# Mutating a nanobody against Cohaesibacter FlaF

Target, flagellar protein FlaF (possibly a single domain of it): MYNQSAAKAYQQAGNIGGSPREKEAAMFLKAAAFLQRAKAETSTREDWDHALSFNRNVWTFIVGELMDDNHEMPAEIRQNIVNLGIFTFNQTLRIIGEPRSTGVDALININRSIAEGLRGKT

Starting nanobody: QVQLQESGGGLVQAGGSLRLSCTASGRNLVILKAGWFRQAPGKEREFVATVGLLGDSTDYADSVKGRFTISRDNAKNTVYLQMNSLKPEDTAVYYCAADIPNPDGGGVEYDYWGQGTQVTVSS

In silico complex, binder last:
Amino acid sequence: MYNQSAAKAYQQAGNIGGSPREKEAAMFLKAAAFLQRAKAETSTREDWDHALSFNRNVWTFIVGELMDDNHEMPAEIRQNIVNLGIFTFNQTLRIIGEPRSTGVDALININRSIAEGLRGKT
Amino acid sequence: QVQLQESGGGLVQAGGSLRLSCTASGRNLVILKAGWFRQAPGKEREFVATVGLLGDSTDYADSVKGRFTISRDNAKNTVYLQMNSLKPEDTAVYYCAADIPNPDGGGVEYDYWGQGTQVTVSS
């Protein structure tokens, strides 16, 4: 179910072009942008649900990819990203139960930090 | 509660080397970005070096490029600053700072700071 949604999100990022790392970075930046927009006072409940769901789907896809033993990333880095995924899933549940703008800021920060690392820019 | 602990400071002669360490305490935490800052007596705190999540995104203050190297050991949640070819002007209190995910935090580049460790470089 959400595996199909995550695959669709990855394919959408791939339509931007670039290397696999650039495509992954774009996916995280898109998730961060939806979360940032959801913070606006004009945002609807639908905007919130979409941003949180899209972000969860991105992370579900990425964690699934990193469970593959043939992934090129070093094991230590893969473990860090998996741990960030766990944080992300738990934080999403926290936000749904008690919405807070500062909780969303943590998710935005994580996604932007991953994207920065994947692109290799400072 | 996450805490940063610096170690490795001390007294060293000019031209010598020191290695500073900064360990983050906590379970399953991830350092998104870490940095070293320093403050000499009577001066403002200044940036020294930073390292990103994937280890490839390093940056250095011009005054330390080629002499200092920042690195990280993700398994130990530890960040290092290798300081070579030390000069008397490197004398300062060195602070470790980190961006670590926090359910109530975010939006601030460095949420956590260590207490500092003194580095003194004699002529």
């Amino acid at each position: 179910m959400y595996n199909q949604s995550a695959a669709k999100a990855y394919q959408q990022a791939g339509n931007i072009g670039g290397s696999p790392r650039e495509k992954e970075a774009a996916m995280f930046l898109k998730a961060a942008a939806f979360l940032q927009r959801a913070k606006a006072e004009t945002s609807t409940r639908e905007d919130w649900d979409h941003a949180l769901s899209f972000n969860r789907n991105v992370w579900t896809f990425i964690v699934g990819e990193l469970m593959d033993d043939n992934h090129e990333m070093p094991a230590e880095i893969r473990q860090n990203i998996v741990n960030l995924g766990i944080f992300t899933f738990n934080q999403t549940l926290r936000i749904i139960g008690e919405p807070r703008s500062t909780g969303v800021d943590a998710l935005i920060n994580i996604n932007r930090s991953i994207a920065e690392g994947l692109r290799g820019k400072t | 509660q996450v805490q940063l602990q610096e170690s490795g400071g001390g007294l060293v002669q000019a031209g010598g080397s020191l290695r500073l360490s900064c360990t983050a305490s906590g379970r399953n935490l991830v350092i998104l970005k870490a940095g070293w800052f320093r403050q000499a007596p009577g001066k403002e705190r200044e940036f020294v070096a930073t390292v990103g999540l994937l280890g490839d995104s390093t940056d250095y203050a011009d005054s330390v490029k080629g002499r200092f190297t920042i690195s990280r050991d993700n398994a130990k949640n530890t960040v290092y600053l290798q300081m070579n070819s030390l000069k008397p002007e490197d004398t300062a209190v060195y602070y470790c700072a980190a961006d670590i995910p926090n359910p109530d935090g975010g939006g601030v580049e460095y949420d956590y700071w260590g207490q500092g460790t003194q580095v003194t470089v004699s002529s």

The site is mostly helical, running from about Glu76 to Thr122 of FlaF. The nanobody's CDR1 rests on target Asn80, Leu84 and Ile110, and CDR2 on Ile77, Ile114 and Gly117. CDR3 covers target Phe87 and makes polar contacts with Gln91, Arg100 and Asn109.

All structures and outcomes here are model predictions, plausible but untested by experiment. Numbering is sequential along each chain, not an antibody scheme. Each step mutates the incumbent, the best nanobody so far, and is compared with it.

## Step 1

Together, p.Leu32Phe, p.Leu54Phe and p.Asp99Glu rank far lower. The model cannot place the variant reliably. Originally, binder Leu32 sits among target Leu84, Asn109, Ile110 and Ser113, Leu54 lies on Ile77 and Gly117, and Asp99 hydrogen-bonds to Asn109. All three replacements are larger, so crowding is possible, but its source is unresolved.

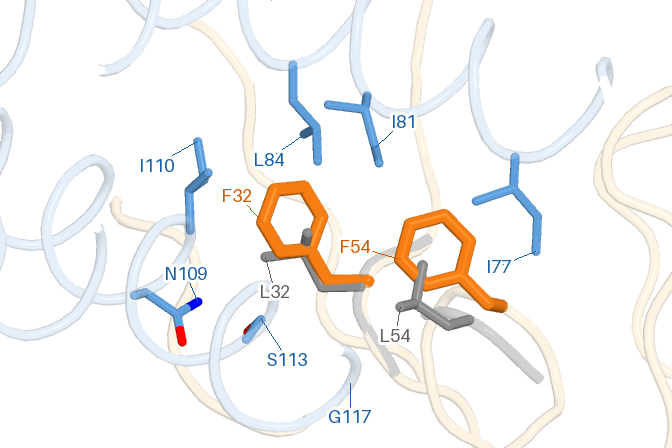
p.Leu32Phe and p.Leu54Phe overlaid on the earlier pose near target Leu84 and Ile77, with old side chains gray, new ones orange and target residues blue. Dashes in these pictures mark polar contacts in a single prediction; some don't hold up in repeat predictions, and the text doesn't count them.

## Step 2

With p.Ser57Lys in CDR2, predicted affinity is essentially unchanged. Serine grazes target Glu116, Gly120 and Lys121, whereas lysine rests against Glu116 without forming a salt bridge, despite their opposite charges. Binder Asn74 also meets target Glu76. The incumbent stays.

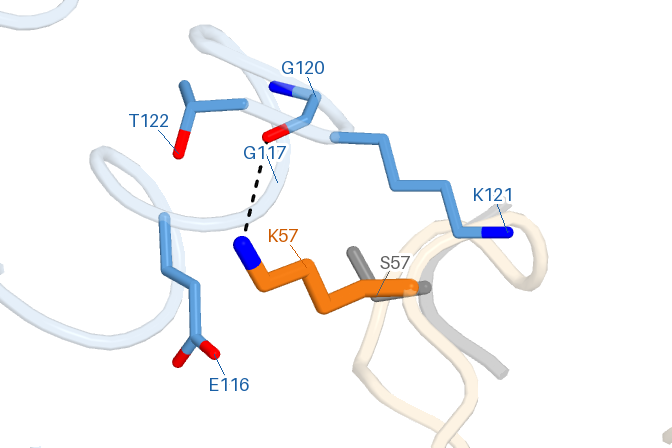
p.Ser57Lys beside target Glu116, Gly120 and Lys121.

## Step 3

The CDR3 mutation p.Gly105Asn ranks level with the incumbent and is not kept. Glycine only brushes target Thr102, Asp105 and Ala106, and asparagine finds no lasting partner, so its amide apparently adds nothing.

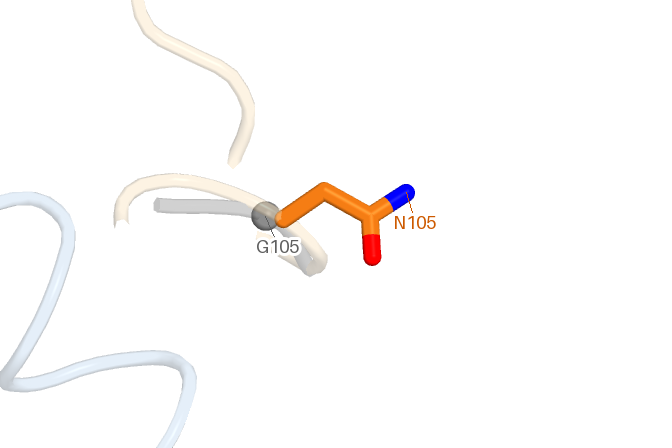
p.Gly105Asn, with no target residue near enough to draw.

## Step 4

Combining p.Val30Ile and p.Leu54Phe leaves predicted binding about the same. Ile30 keeps valine's contacts with target Asn80 and Leu84 and adds Asn83. Phe54 extends beyond target Ile77 and Gly117 to Met73, Ile81 and Leu118. This wider packing brings no net benefit, and the incumbent stays.

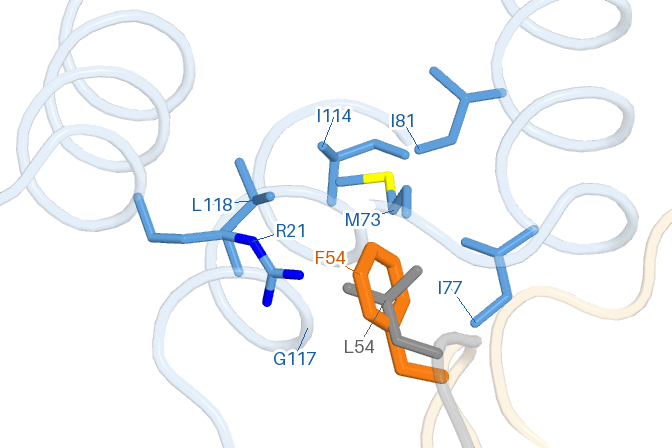
p.Leu54Phe among target Met73, Ile77, Ile81 and Leu118.

## Step 5

The mutation p.Thr58Ser is predicted to impair binding severely. Neither side chain at this CDR2 position holds a target contact, yet the pose shifts and binder Leu32 loses target Asn109. Threonine's branched side chain may support the loop, but the contacts do not explain so large a drop.

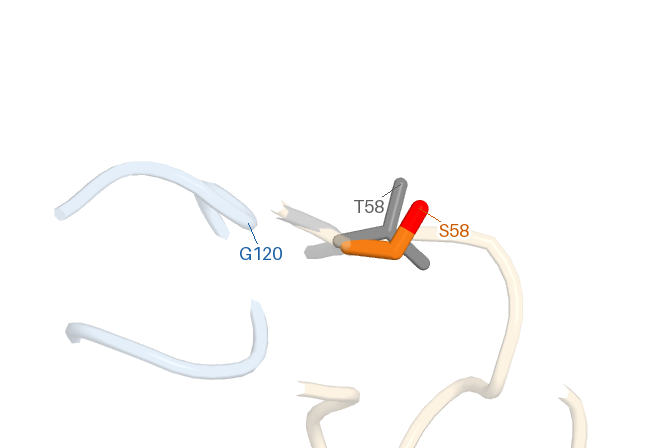
p.Thr58Ser near target Gly120, with the old binder overlaid on the new pose.

## Step 6

A variant carrying p.Val30Ala and p.Pro101Asn ranks far lower, with no dependable binding geometry. In the incumbent, Val30 covers target Asn80 and Leu84, while Pro101 lies against Phe87 and Ile110. Both mutations remove nonpolar surface and one frees a rigid backbone, so either could be responsible.

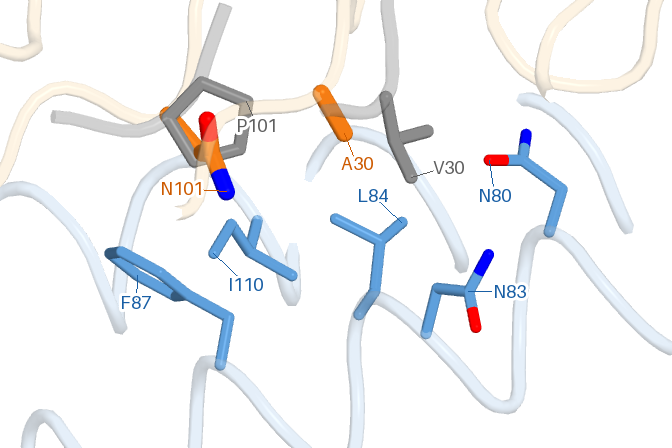
p.Val30Ala and p.Pro101Asn near target Asn80, Leu84, Phe87 and Ile110.

## Step 7

With p.Asp99Glu, p.Asp104Ile and p.Gly106Ser, predicted affinity is lower. Glu99 preserves the hydrogen bond to target Asn109, and Ser106, like glycine, makes only glancing contact. Ile104 cannot make aspartate's salt bridge to target Arg100. That loss is the likeliest cause, though it is not tested alone.

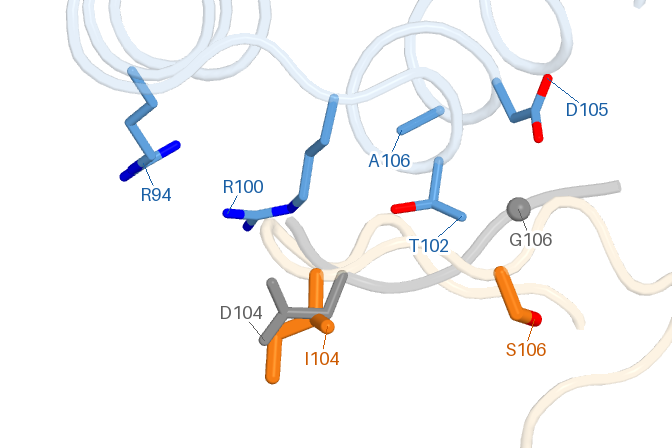
p.Asp104Ile and p.Gly106Ser near target Arg100, Thr102 and Asp105.

## Step 8

The set p.Leu53Trp, p.Leu54Phe and p.Pro101Arg is predicted to bind far worse, and its placement is uncertain. Tryptophan may be too bulky where Leu53 meets target Ile114, and arginine brings charge to the nonpolar Phe87 and Ile110 patch. Phe54 docks in step 4, making it the weaker suspect.

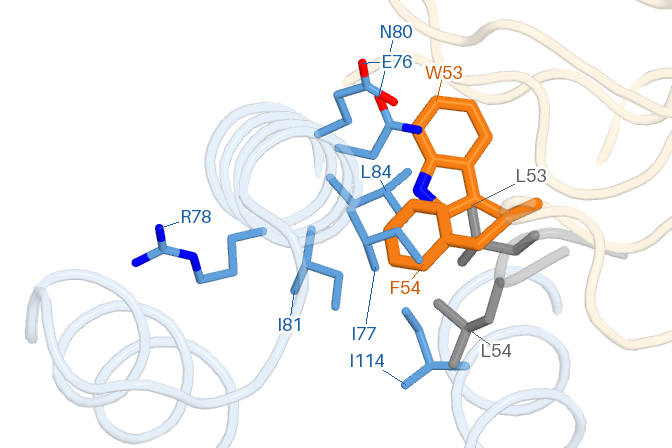
p.Leu53Trp and p.Leu54Phe overlaid on the earlier pose near target Ile77, Ile81 and Ile114.

## Step 9

Pairing p.Leu32Phe with p.Asp99Glu ranks far lower. No credible complex emerges, so step 1's collapse does not require Phe54. Since Glu99 still reaches target Asn109 in step 7, suspicion falls on Phe32, whose ring may not fit leucine's space between target Leu84 and Ile110.

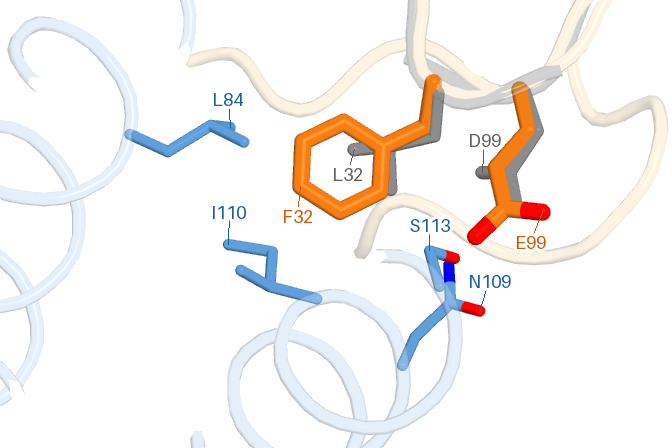
p.Leu32Phe and p.Asp99Glu overlaid on the earlier pose near target Leu84, Asn109 and Ile110.

## Step 10

Predicted affinity is much lower with p.Asp99Asn, p.Pro103Ser and p.Gly106Trp, and the docking is unresolved. The incumbent's Pro103 lies on target Phe87 and Arg94, with its backbone hydrogen-bonded to Gln91. Serine could loosen this turn, or tryptophan could crowd target Asp105 and Ala106. The effect of Asn99 cannot be separated.

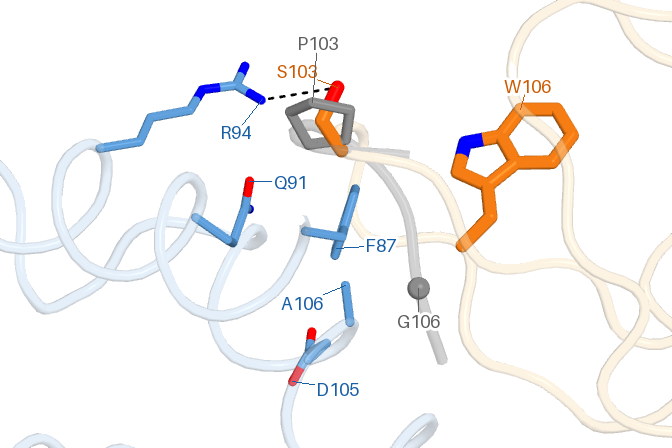
p.Pro103Ser and p.Gly106Trp near target Phe87, Gln91, Arg94 and Ala106.

## Step 11

On its own, p.Leu54Phe is predicted to improve binding and becomes the incumbent. The ring keeps leucine's contacts with target Ile77 and Gly117 and adds Ile114 and Leu118. Lacking a side chain, Gly117 plausibly leaves room for a flat ring among hydrophobic neighbors. Comparison with step 4 suggests that Ile30 offsets this gain.

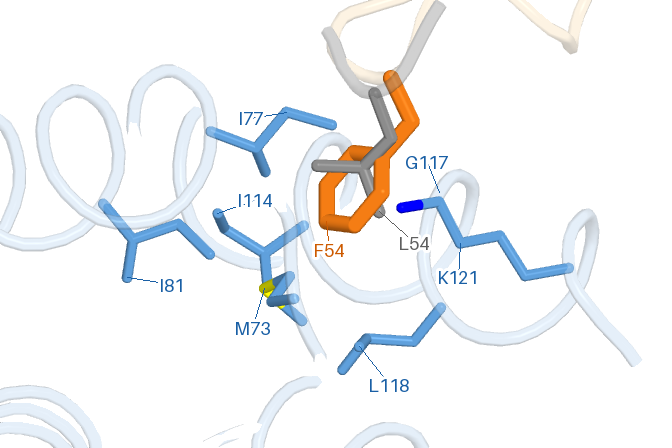
p.Leu54Phe among target Ile77, Ile114, Gly117 and Leu118.

## Step 12

Introducing p.Leu32Pro, p.Gly106Val and p.Gly107Tyr is predicted to impair binding greatly, leaving no trustworthy pose. Proline may distort CDR1 and give up leucine's packing on target Leu84 and Ile110. The two glycines only skim the target around Asp105, but may supply flexibility that CDR3 needs.

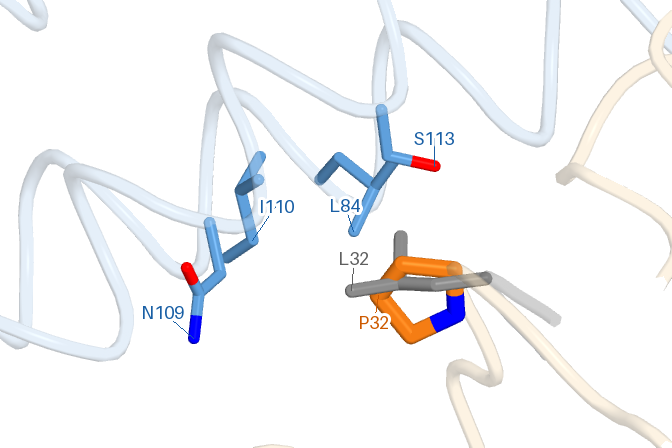
p.Leu32Pro near target Leu84, Asn109, Ile110 and Ser113.

## Step 13

The pair p.Asp56Gly and p.Asp99Asn ranks higher, and both are carried forward. Gly56 gives up faint contacts with target Gly117, Gly120 and Lys121, while Asn99 only grazes Asn109, to which aspartate hydrogen-bonds. Binder Phe54 gains target Ile81. Shedding negative charge or relaxing CDR2 might help, but the contacts give no clear explanation.

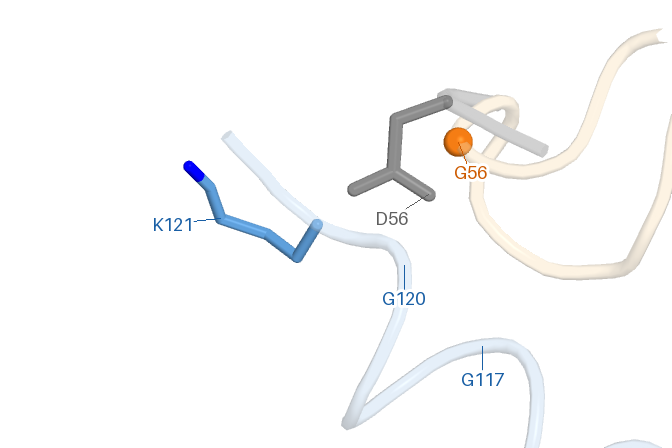
p.Asp56Gly near target Gly117, Gly120 and Lys121.

## Step 14

With p.Phe54Tyr, p.Ser57Pro and p.Asn99Asp, the nanobody is predicted to bind worse. Asp99 restores the hydrogen bond to target Asn109, and Pro57 adds Lys121 and Thr122 to serine's contact with Glu116. Tyr54, however, keeps target Ile77 while trading Ile81 and Gly117 for Tyr10. Its hydroxyl may suit the hydrophobic patch poorly, though the other mutations could contribute.

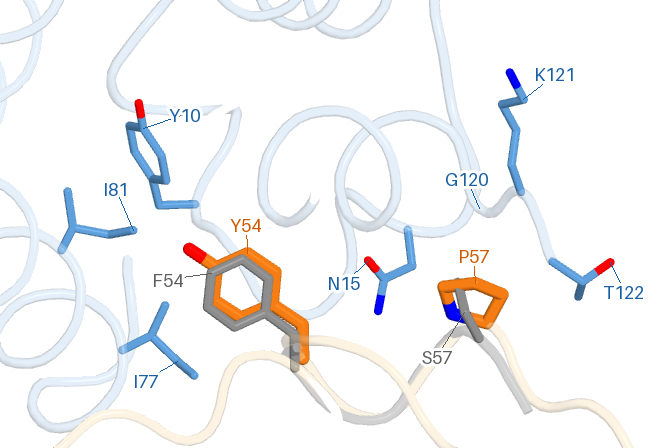
p.Phe54Tyr and p.Ser57Pro near target Tyr10, Ile77, Lys121 and Thr122.

## Step 15

Predicted affinity is higher with p.Ser57Asn, p.Asn102Phe and p.Gly107Thr, and this variant becomes the incumbent. Where serine simply rests on target Glu116, Asn57 hydrogen-bonds to its backbone. Thr107 firms up the contact with target Asp105, and binder Gly105 gains a main-chain hydrogen bond with target Ala106. Phe102, like asparagine, only brushes target Phe87 and Ala106. The gain cannot be assigned to one mutation.

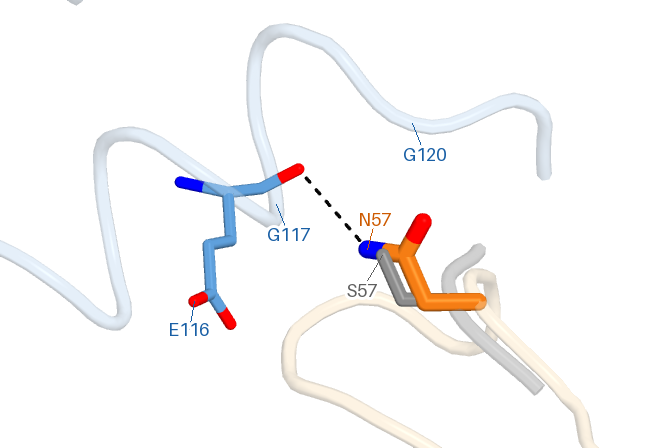
p.Ser57Asn beside target Glu116, Gly117 and Gly120.

## Step 16

Alone, p.Leu53Pro ranks far lower, and the model finds no convincing complex. Leu53 lies against target Ile114. Proline has less reach and restricts the backbone, so it probably sacrifices this contact and may displace neighboring Phe54.

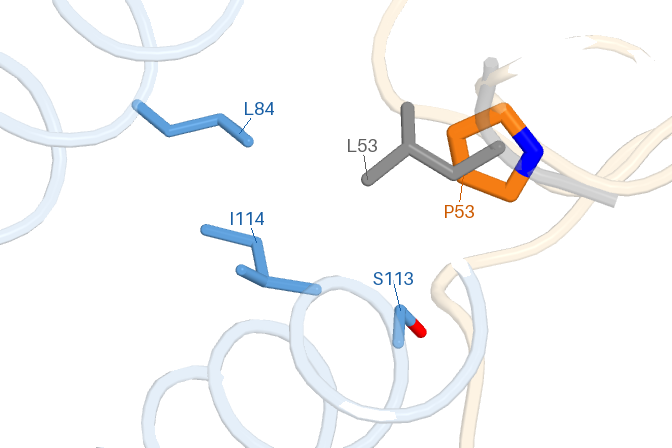
p.Leu53Pro overlaid on the earlier pose near target Leu84, Ser113 and Ile114.

## The resulting design

The step 15 nanobody is the best overall, ranking far higher than the start with a confidently modelled interface. It carries p.Leu54Phe, p.Asp56Gly, p.Ser57Asn, p.Asp99Asn, p.Asn102Phe and p.Gly107Thr.

Final sequence: QVQLQESGGGLVQAGGSLRLSCTASGRNLVILKAGWFRQAPGKEREFVATVGLFGGNTDYADSVKGRFTISRDNAKNTVYLQMNSLKPEDTAVYYCAANIPFPDGGTVEYDYWGQGTQVTVSS

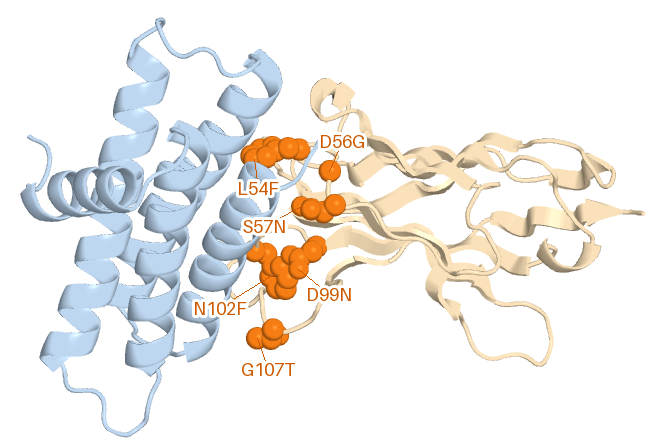
The final complex, with FlaF pale blue, the nanobody pale orange and side chains changed from the start as orange spheres.

## What FlaF wants from a binder

The predictions favor closely fitted nonpolar side chains along the helices. Binder Val30 and Leu32 cover target Leu84, Leu53 meets Ile114, and Pro101 covers Phe87 and Ile110. Phenylalanine at binder position 54, against target Ile77, Ile81, Gly117 and Leu118, is the only improvement shown in isolation.

Polar contacts complete the modelled interface. Binder Asp104 pairs with target Arg100, Asn57 bonds to the Glu116 backbone, and Asn99 bonds to Asn109 in the final model. The backbones of binder Pro103 and Gly105 engage target Gln91 and Ala106, while Thr107 rests on Asp105.

The predictions argue most directly against proline at binder position 53 and serine at 58. Combined mutations also caution against phenylalanine or proline at 32, tryptophan at 53, tyrosine at 54, bulk at 106, and giving up the CDR3 prolines or the charge at 104.